Biochemist: The target is a TAL effector repeat-containing protein from Pseudomonas.

Its sequence is: MLKVAAHDGGAQALQALLDKGPALRNAGFSLDNLVKVAANIGGAQALQALLDKGPALRQAGFGPDNLVRIAGNNGGKKTLETLLQIHSQLTRGGVSHDEILTLATKQRGASGALQSKLNELTAAGR

The starting minibinder is: SREARRIREFKRALAAILRQPGLSPEFRRFLESLRDDDGSGSYEELLKPLLSFVFRNGAKRLFAAQ

The two are predicted to dock like this:
């Protein structure tokens, strides 16, 4: 196992690509998409979230290009987790797939935006 | 800049890996070329060749077999 300093963002990206690259390729993410995710802040954690949450999110109708957009933004790991947790409730409350994607692809605060939308629906009895 | 810092961190990590025993000759030479690259200008341009190498070779080709 290759070991690098865990707190350096550039070192974390290097470690993540070496450790997870083959699995990410096998999961169907292209090289260009993964480079974009790896280059951003928190990229290593977002890459792992694509592996962990990607299959369920794809079954929910979120394609790989949309997942990479979400993963590549600030807090992408948390946004993928929140999306997986609440997408069904948003859909049942009448939120369109396109609106869910608009919220999920915000460059900042996407996880909070998704949760706020759910809170609005819950408060309205939807 | 933040990008320049990430490039320095990336190259520092490359140097640390190069000090480890057991790298395959192909991986060692690749990492040395990436460490010595002073013309790319962007962090993504360093990450892309690394990921391409990993996609082509897989994790098991990174170390010499015994």
């Amino acid at each position: 196992m290759l070991k690098v300093a865990a707190h350096d963002g550039g070192a974390q990206a290097l470690q993540a690509l070496l450790d997870k690259g083959p699995a990410l390729r096998n999961a169907g993410f292209s090289l260009d998409n993964l480079v974009k995710v790896a280059a951003n802040i928190g990229g290593a954690q977002a890459l792992q979230a694509l592996l962990d949450k990607g299959p369920a999110l794809r079954q929910a109708g979120f394609g790989p290009d949309n997942l990479v957009r979400i993963a590549g933004n600030n807090g992408g790991k948390k946004t993928l987790e929140t999306l997986l947790q609440i997408h069904s409730q948003l859909t049942r409350g009448g939120v369109s797939h396109d609106e869910i994607l608009t919220l999920a692809t915000k460059q900042r605060g996407a996880s909070g935006a998704l949760q706020s939308k759910l809170n609005e629906l819950t408060a309205a009895g939807r | 800049s933040r990008e320049a810092r990430r490039i320095r961190e990336f190259k520092r990590a490359l140097a640390a890996i190069l000090r480890q025993p057991g790298l395959s000759p192909e991986f060692r030479r690749f990492l040395e070329s990436l460490r010595d690259d002073d013309g790319s200008g962007s962090y993504e341009e360093l990450l892309k060749p690394l990921l391409s190498f990993v996609f082509r070779n897989g994790a098991k080709r990174l170390f010499a077999a015994q």

Structural biologist: Every structure and every effect on binding here is a computational prediction, not a measurement.

Biochemist: How would binding shift if the binder took on E9A and F10Y?

Structural biologist: It would likely weaken greatly. In the binder's first helix, E9 hydrogen-bonds to the backbone of target G9 and G10, while F10 rests against target G10 and L14. The variant cannot be placed reliably, so its contacts are unknown and neither swap can be singled out. The starting design remains the current lead.

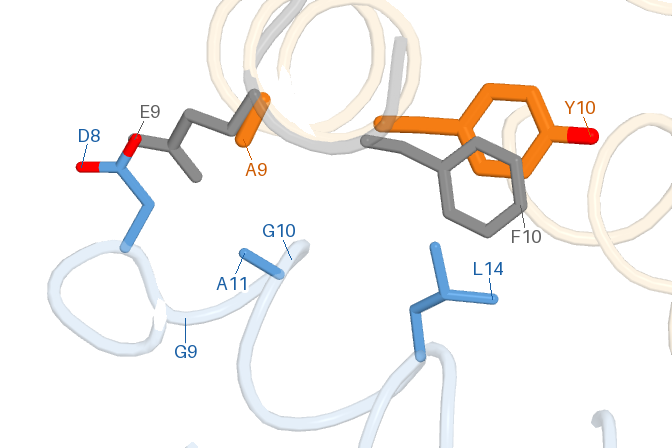
E9A and F10Y near target D8, G9, G10 and L14, with old side chains gray, new ones orange and target residues blue. In every panel, a dashed line is a polar contact in that particular model; only those that persist from model to model count as bonds in the text.

Biochemist: Might a variant with F10L and L23T be expected to bind more poorly?

Structural biologist: Yes, far poorer binding is expected. Leucine removes the aromatic ring facing target G10 and L14, and threonine makes a loop position grazing target L2 more polar. Both variants so far alter F10, which suggests it matters, but again no trustworthy complex emerges. Neither swap is kept.

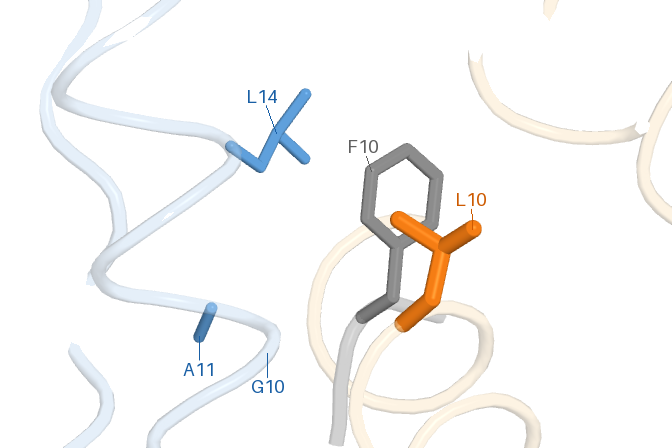
F10L beside target G10, A11 and L14.

Biochemist: Is complex formation favored or disfavored by K48R?

Structural biologist: Favored, according to the prediction. In the binder's third helix, K48 forms a salt bridge with target D32 and touches L31 and V35. Arginine keeps the bridge and the V35 contact. Its broad guanidinium group may pair better with the carboxylate, though that is an inference. This becomes the current lead.

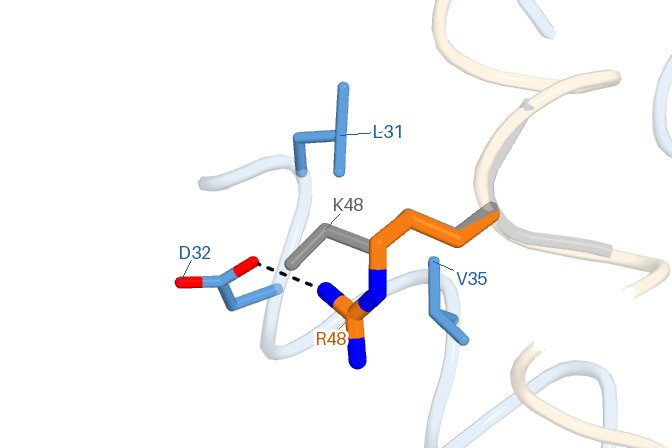
K48R beside target L31, D32 and V35.

Biochemist: What would E9H with Q20Y do to binding?

Structural biologist: It would probably weaken sharply, so both are dropped. The swaps replace side chains that hydrogen-bond to the target backbone: E9 at G9 and G10, and the loop residue Q20 at K3. Bulky rings may fit these places badly, but without a dependable structure I cannot say which is responsible.

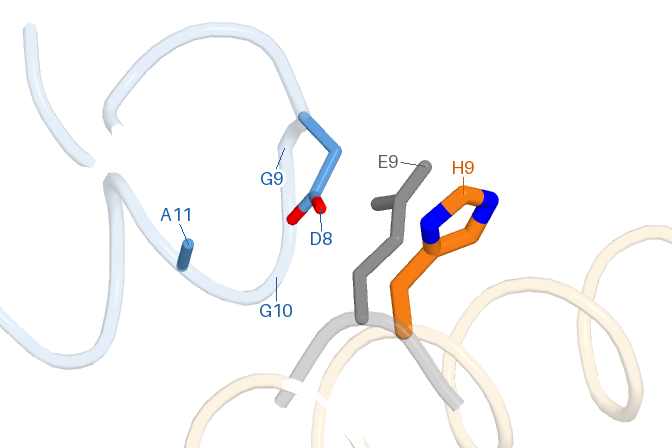
E9H beside target D8, G9, G10 and A11.

Biochemist: Should we expect poorer binding from Q20E with F55Y?

Structural biologist: Yes, much poorer in the prediction. Q20E removes the amide's hydrogen-bond donor near target K3. F55Y adds a hydroxyl to a third-helix ring lying against target R25, L31 and L34, where burying a polar group could be costly. Either might matter, but the variant's placement is uncertain. The current lead stands.

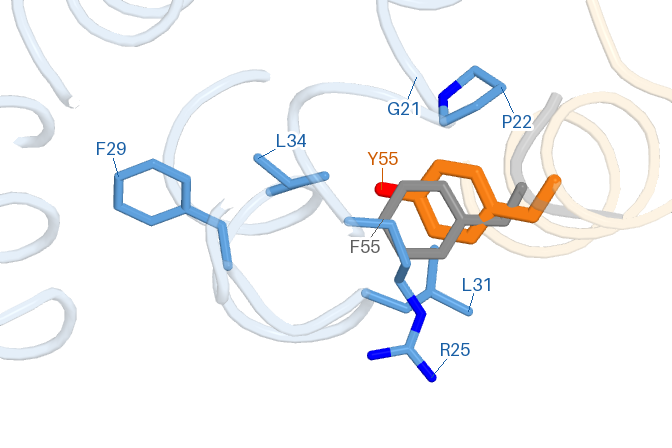
F55Y among target R25, F29, L31 and L34.

Biochemist: Do R6Q and V54I favor or disfavor the complex?

Structural biologist: They are predicted to favor it. In the first helix, R6 touches target G9, whereas Q6 hydrogen-bonds to the backbone of target A39. In the third, the larger I54 stays against target G21 and P22 and trades L18 for L17, while binder L47, L50 and L51 lose some packing. The gain could come from either swap, and both join the current lead.

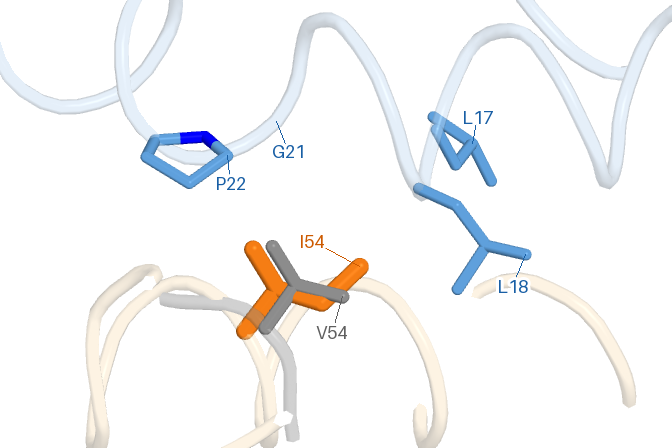
V54I beside target L17, L18, G21 and P22.

Biochemist: How would binding respond to I17V and Y43F?

Structural biologist: It would probably strengthen. I17, in the first helix, contacts target L2, V4 and L18, which the shorter valine only skims. In the third helix, F43 keeps tyrosine's contact with target A39 and adds A13. Shedding the hydroxyl plausibly suits those nonpolar alanines, although the swaps are not separated. Both are carried forward.

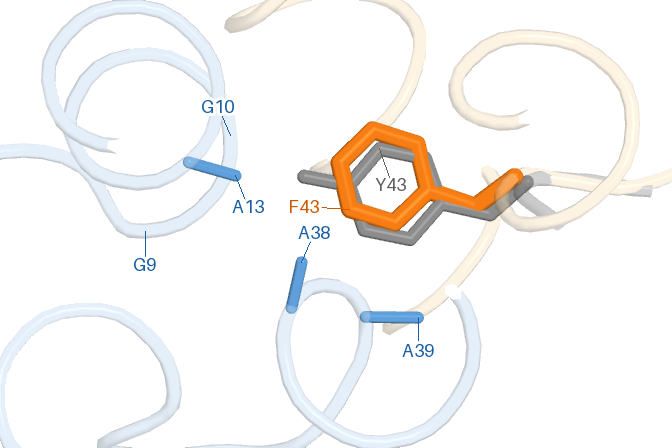
Y43F beside target A13, A38 and A39.

Biochemist: Might the F63W variant bind more poorly?

Structural biologist: No, predicted binding is similar. F63, in the binder's tail, touches target L2, while tryptophan finds no lasting partner. Binder Q20 and L23 also lose their hold on target L2 and K3, suggesting that these contacts contribute little. The current lead keeps F63.

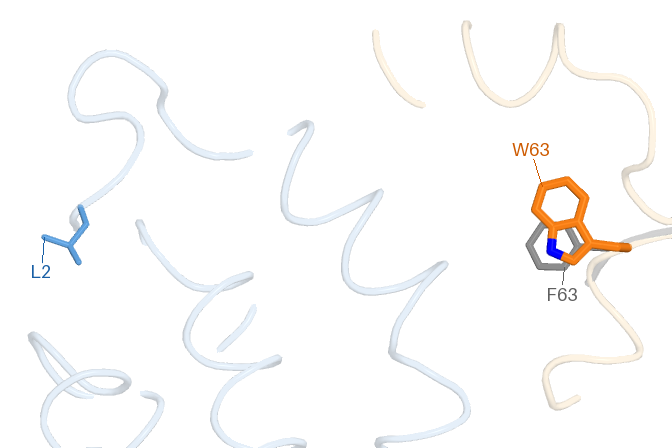
F63W beside target L2.

Biochemist: Is complex formation helped or hindered by E44A and S52A?

Structural biologist: Neither, as modelled. Both sit in the third helix. E44 lies against target V35 and K36, whereas alanine only brushes V35 and A39. Position 52 hardly reaches target L31 either way. Neither original side chain seems essential, but the swaps are not adopted.

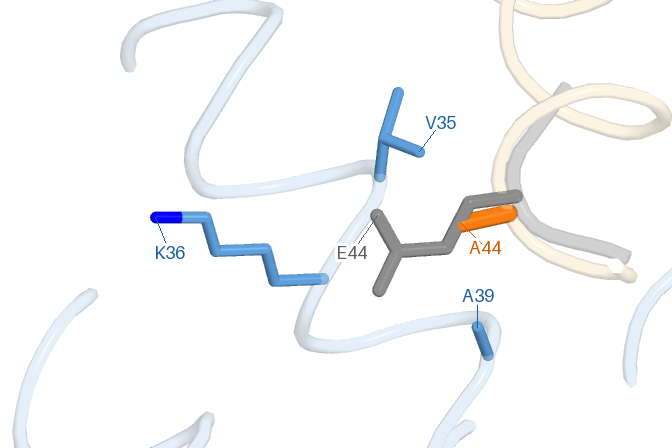
E44A beside target V35, K36 and A39.

Biochemist: How would binding shift with F55L and K60P?

Structural biologist: It is not expected to shift much. Leucine keeps contact with target R25 and L31 and adds P22, but gives up L24, L34 and the backbone hydrogen bond to R25. Binder position 60, in the tail, has no steady partner before or after. A smaller hydrophobic residue apparently suffices at 55. The current lead is unchanged.

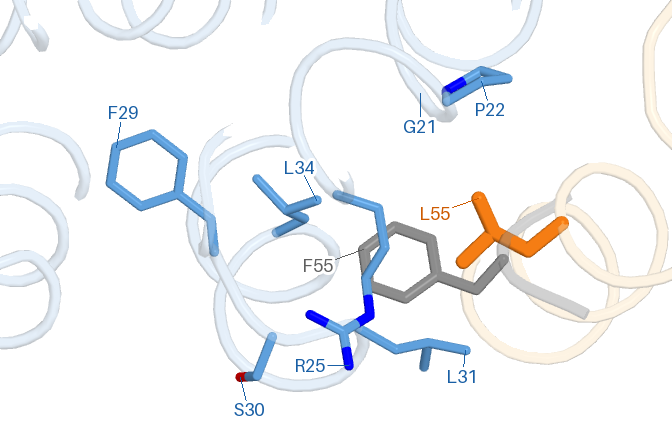
F55L among target P22, R25, L31 and L34.

Biochemist: Would R48Y with L51F be expected to weaken binding?

Structural biologist: Yes, weaker binding is predicted. Tyrosine touches target L31 and V35 but cannot form the salt bridge with D32. Binder L51, in the third helix, nestles among target L17, L31, L34 and V35, and phenylalanine also reaches A38. Lost charge pairing or crowding may outweigh that extra contact. Both are set aside.

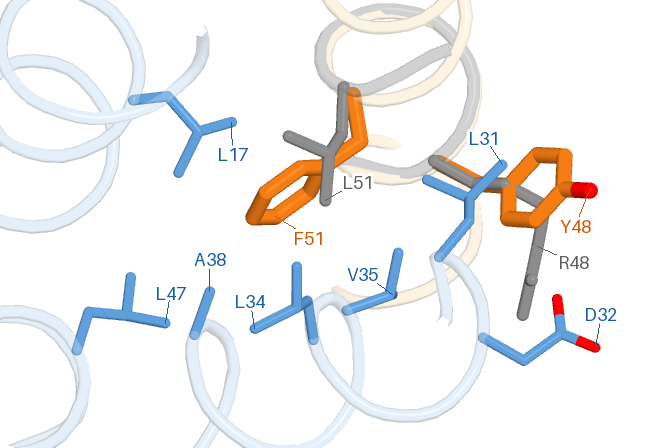
R48Y and L51F among target L17, L31, D32, L34, V35 and A38.

Biochemist: Is the complex favored or disfavored by E9S and F63Y?

Structural biologist: Neither, by the computed result. Serine removes a negative charge beside target D8 and hydrogen-bonds to that aspartate. It also exchanges glutamate's bonds to the target backbone at G9 and G10 for one at A11, so gains and losses may cancel. Y63 touches target L2 as phenylalanine does. Neither is retained.

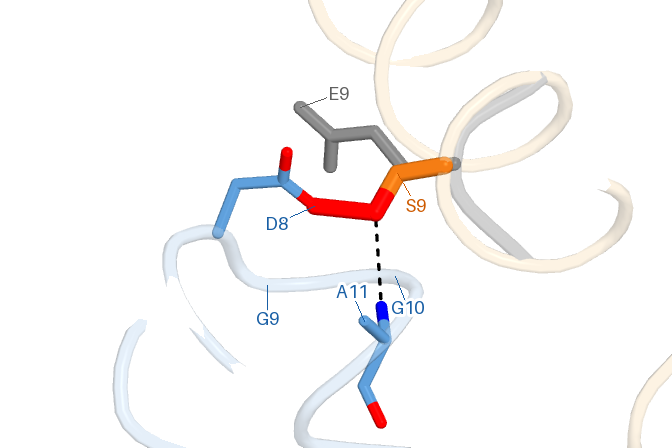
E9S beside target D8, G9, G10 and A11.

Biochemist: What happens to binding with E9Q and F10S?

Structural biologist: It is predicted to weaken, so the current lead holds. Q9 preserves the hydrogen bonds to target G9 and G10. S10 bonds to the backbone of target G10 and still touches L14, but offers far less nonpolar surface than phenylalanine. That loss is a plausible cause, though the paired swap leaves it unproven.

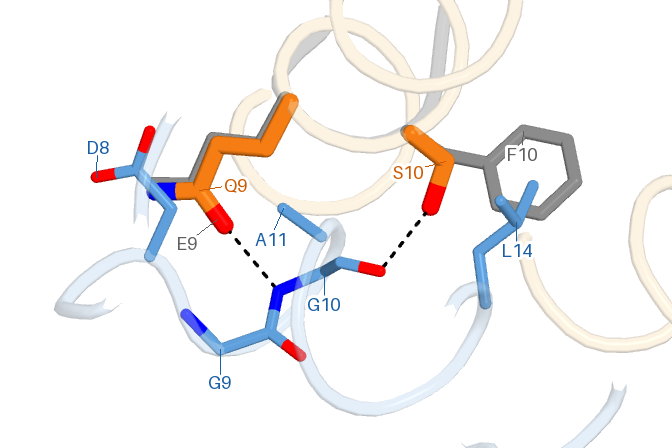
E9Q and F10S beside target D8, G9, G10 and L14.

Biochemist: Might the variant with E44Q and F63A bind less well?

Structural biologist: No, similar binding is expected. Q44 keeps the contacts with target V35 and K36, while A63 lets go of target L2. Binder Q20 and L23 disengage too, and binder R5 gains a salt bridge with target D8, perhaps compensating. The swaps are left out.

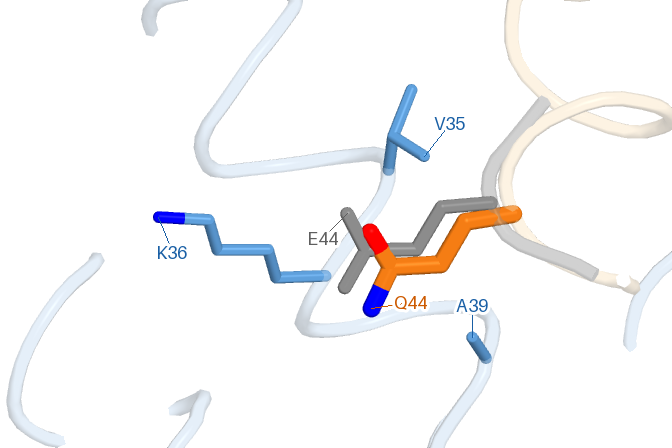
E44Q beside target V35, K36 and A39.

Biochemist: Does E9S alone favor or disfavor the complex?

Structural biologist: Neither, in the prediction. Serine touches target D8 and G10 and again bonds to the backbone of A11 in place of G9 and G10. Removing the like-charge pairing brings no evident net benefit, so E9 stays.

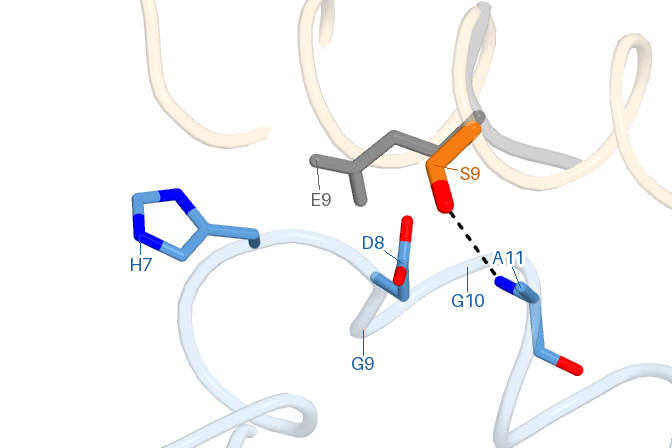
E9S near target H7, D8, G9, G10 and A11.

Biochemist: How would binding change with F43M and F63G?

Structural biologist: It would probably hold steady. Methionine keeps contact with target A39 but loses A13, and glycine leaves target L2. Binder R5 again pairs with target D8. An aromatic ring appears optional at both positions, but the current lead is not displaced.

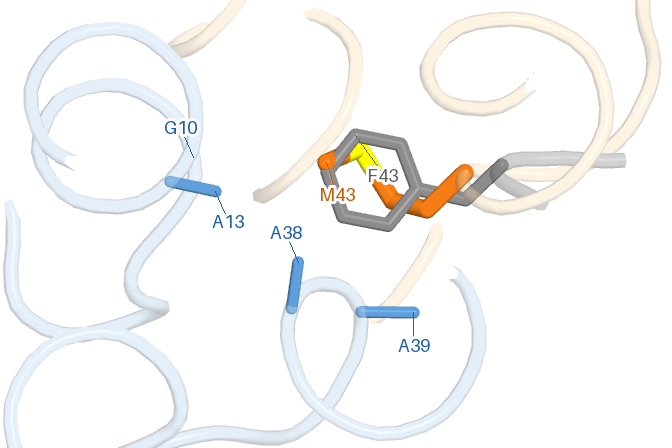
F43M beside target G10, A13, A38 and A39.

Biochemist: Might E44G with L51S be expected to bind more poorly?

Structural biologist: Yes, the predicted loss is large, and both are discarded. Serine scarcely reaches target L17, L31, L34 and V35, the hydrophobic patch that leucine fills, and glycine only grazes target V35 and A39. Since position 44 tolerates alanine and glutamine, I suspect the vacated patch, although glycine could also destabilize the helix.

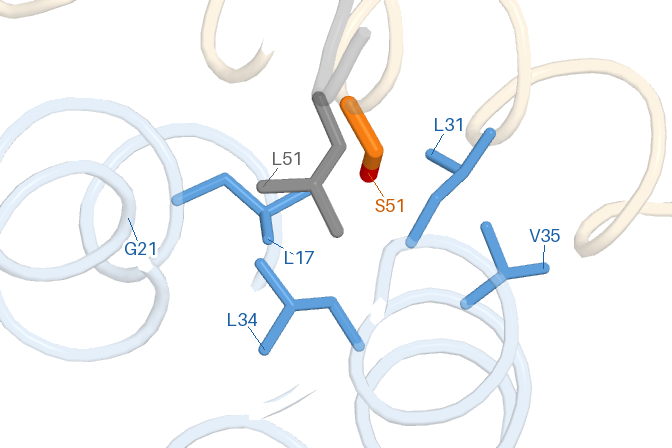
L51S among target L17, L31, L34 and V35.

Biochemist: Is complex formation favored or disfavored by F43Y and R48K?

Structural biologist: Disfavored, as computed. Both restore starting residues. Tyrosine loses the contact with target A13, while lysine still bridges to target D32, so charge alone does not explain the result. It agrees with the earlier gain from K48R alone, but leaves the share of position 43 unresolved. F43 and R48 stay.

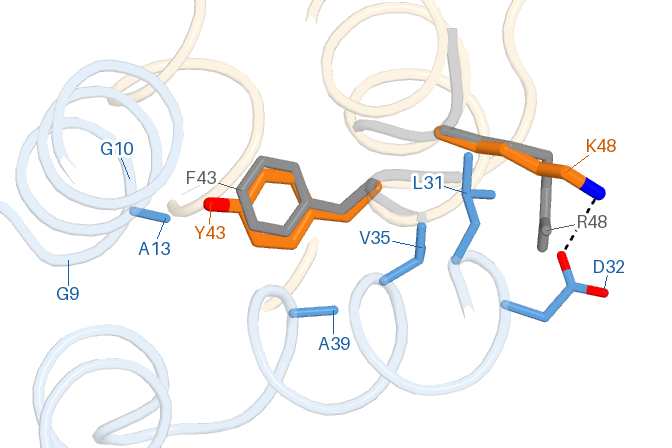
F43Y and R48K near target A13, L31, D32, V35 and A39.

Biochemist: How would binding shift if the binder took on R8A?

Structural biologist: No real shift is predicted. Neither residue at this first-helix position holds a steady contact with the target. Binder Q20 and L23 again release target L2 and K3 at no apparent cost. The swap is not kept.

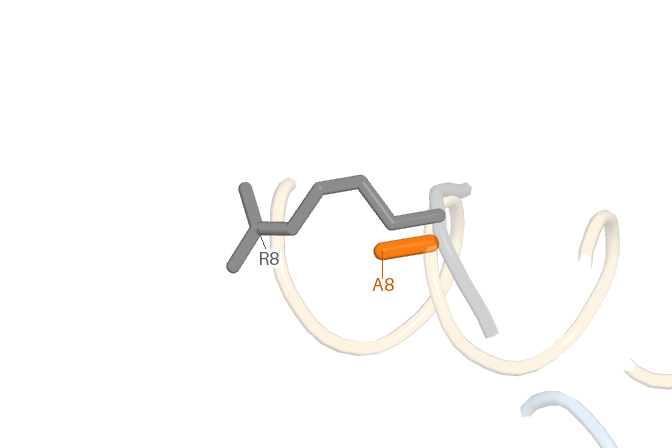
R8A, with no target residue close enough to be drawn.

Biochemist: Which design comes out best overall?

Structural biologist: The current lead, carrying R6Q, I17V, Y43F, K48R and V54I. It is predicted to bind far better than the start, and its interface is modelled with confidence.

Its sequence is: SREARQIREFKRALAAVLRQPGLSPEFRRFLESLRDDDGSGSFEELLRPLLSFIFRNGAKRLFAAQ

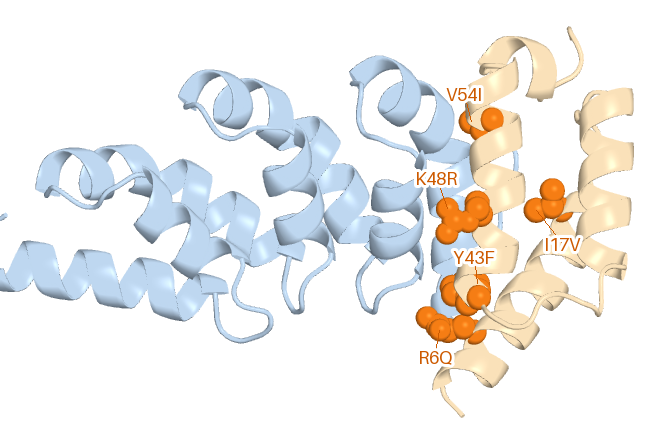
The final complex, with the target pale blue, the binder pale orange and side chains that differ from the start as orange spheres.

Biochemist: What does this target want from a binder?

Structural biologist: The predictions favor a nonpolar face on the binder's third helix. F43 meets target A13 and A39, L47 and L51 cover the patch around target L17, and I54 lies over target G21 and P22. Phenylalanine or leucine serves at 55, against target R25 and L31. Beside this face, arginine at 48 pairs with target D32, and it is the only gain traced to a single swap.

In the first helix, they favor keeping F10 against target G10 and L14, with glutamate or serine at 9 bonding to the target backbone. Glutamine at 6 offers another backbone bond, though its own contribution is unresolved.

They argue against replacing F10, putting serine or phenylalanine at 51, tyrosine at 48 or 55, or tyrosine or glutamate at 20. All these warnings come from paired swaps, and contacts do not explain the one at 20, since Q20 can disengage harmlessly. Binder positions 8, 52, 60 and 63 look permissive, as does 44 for alanine or glutamine.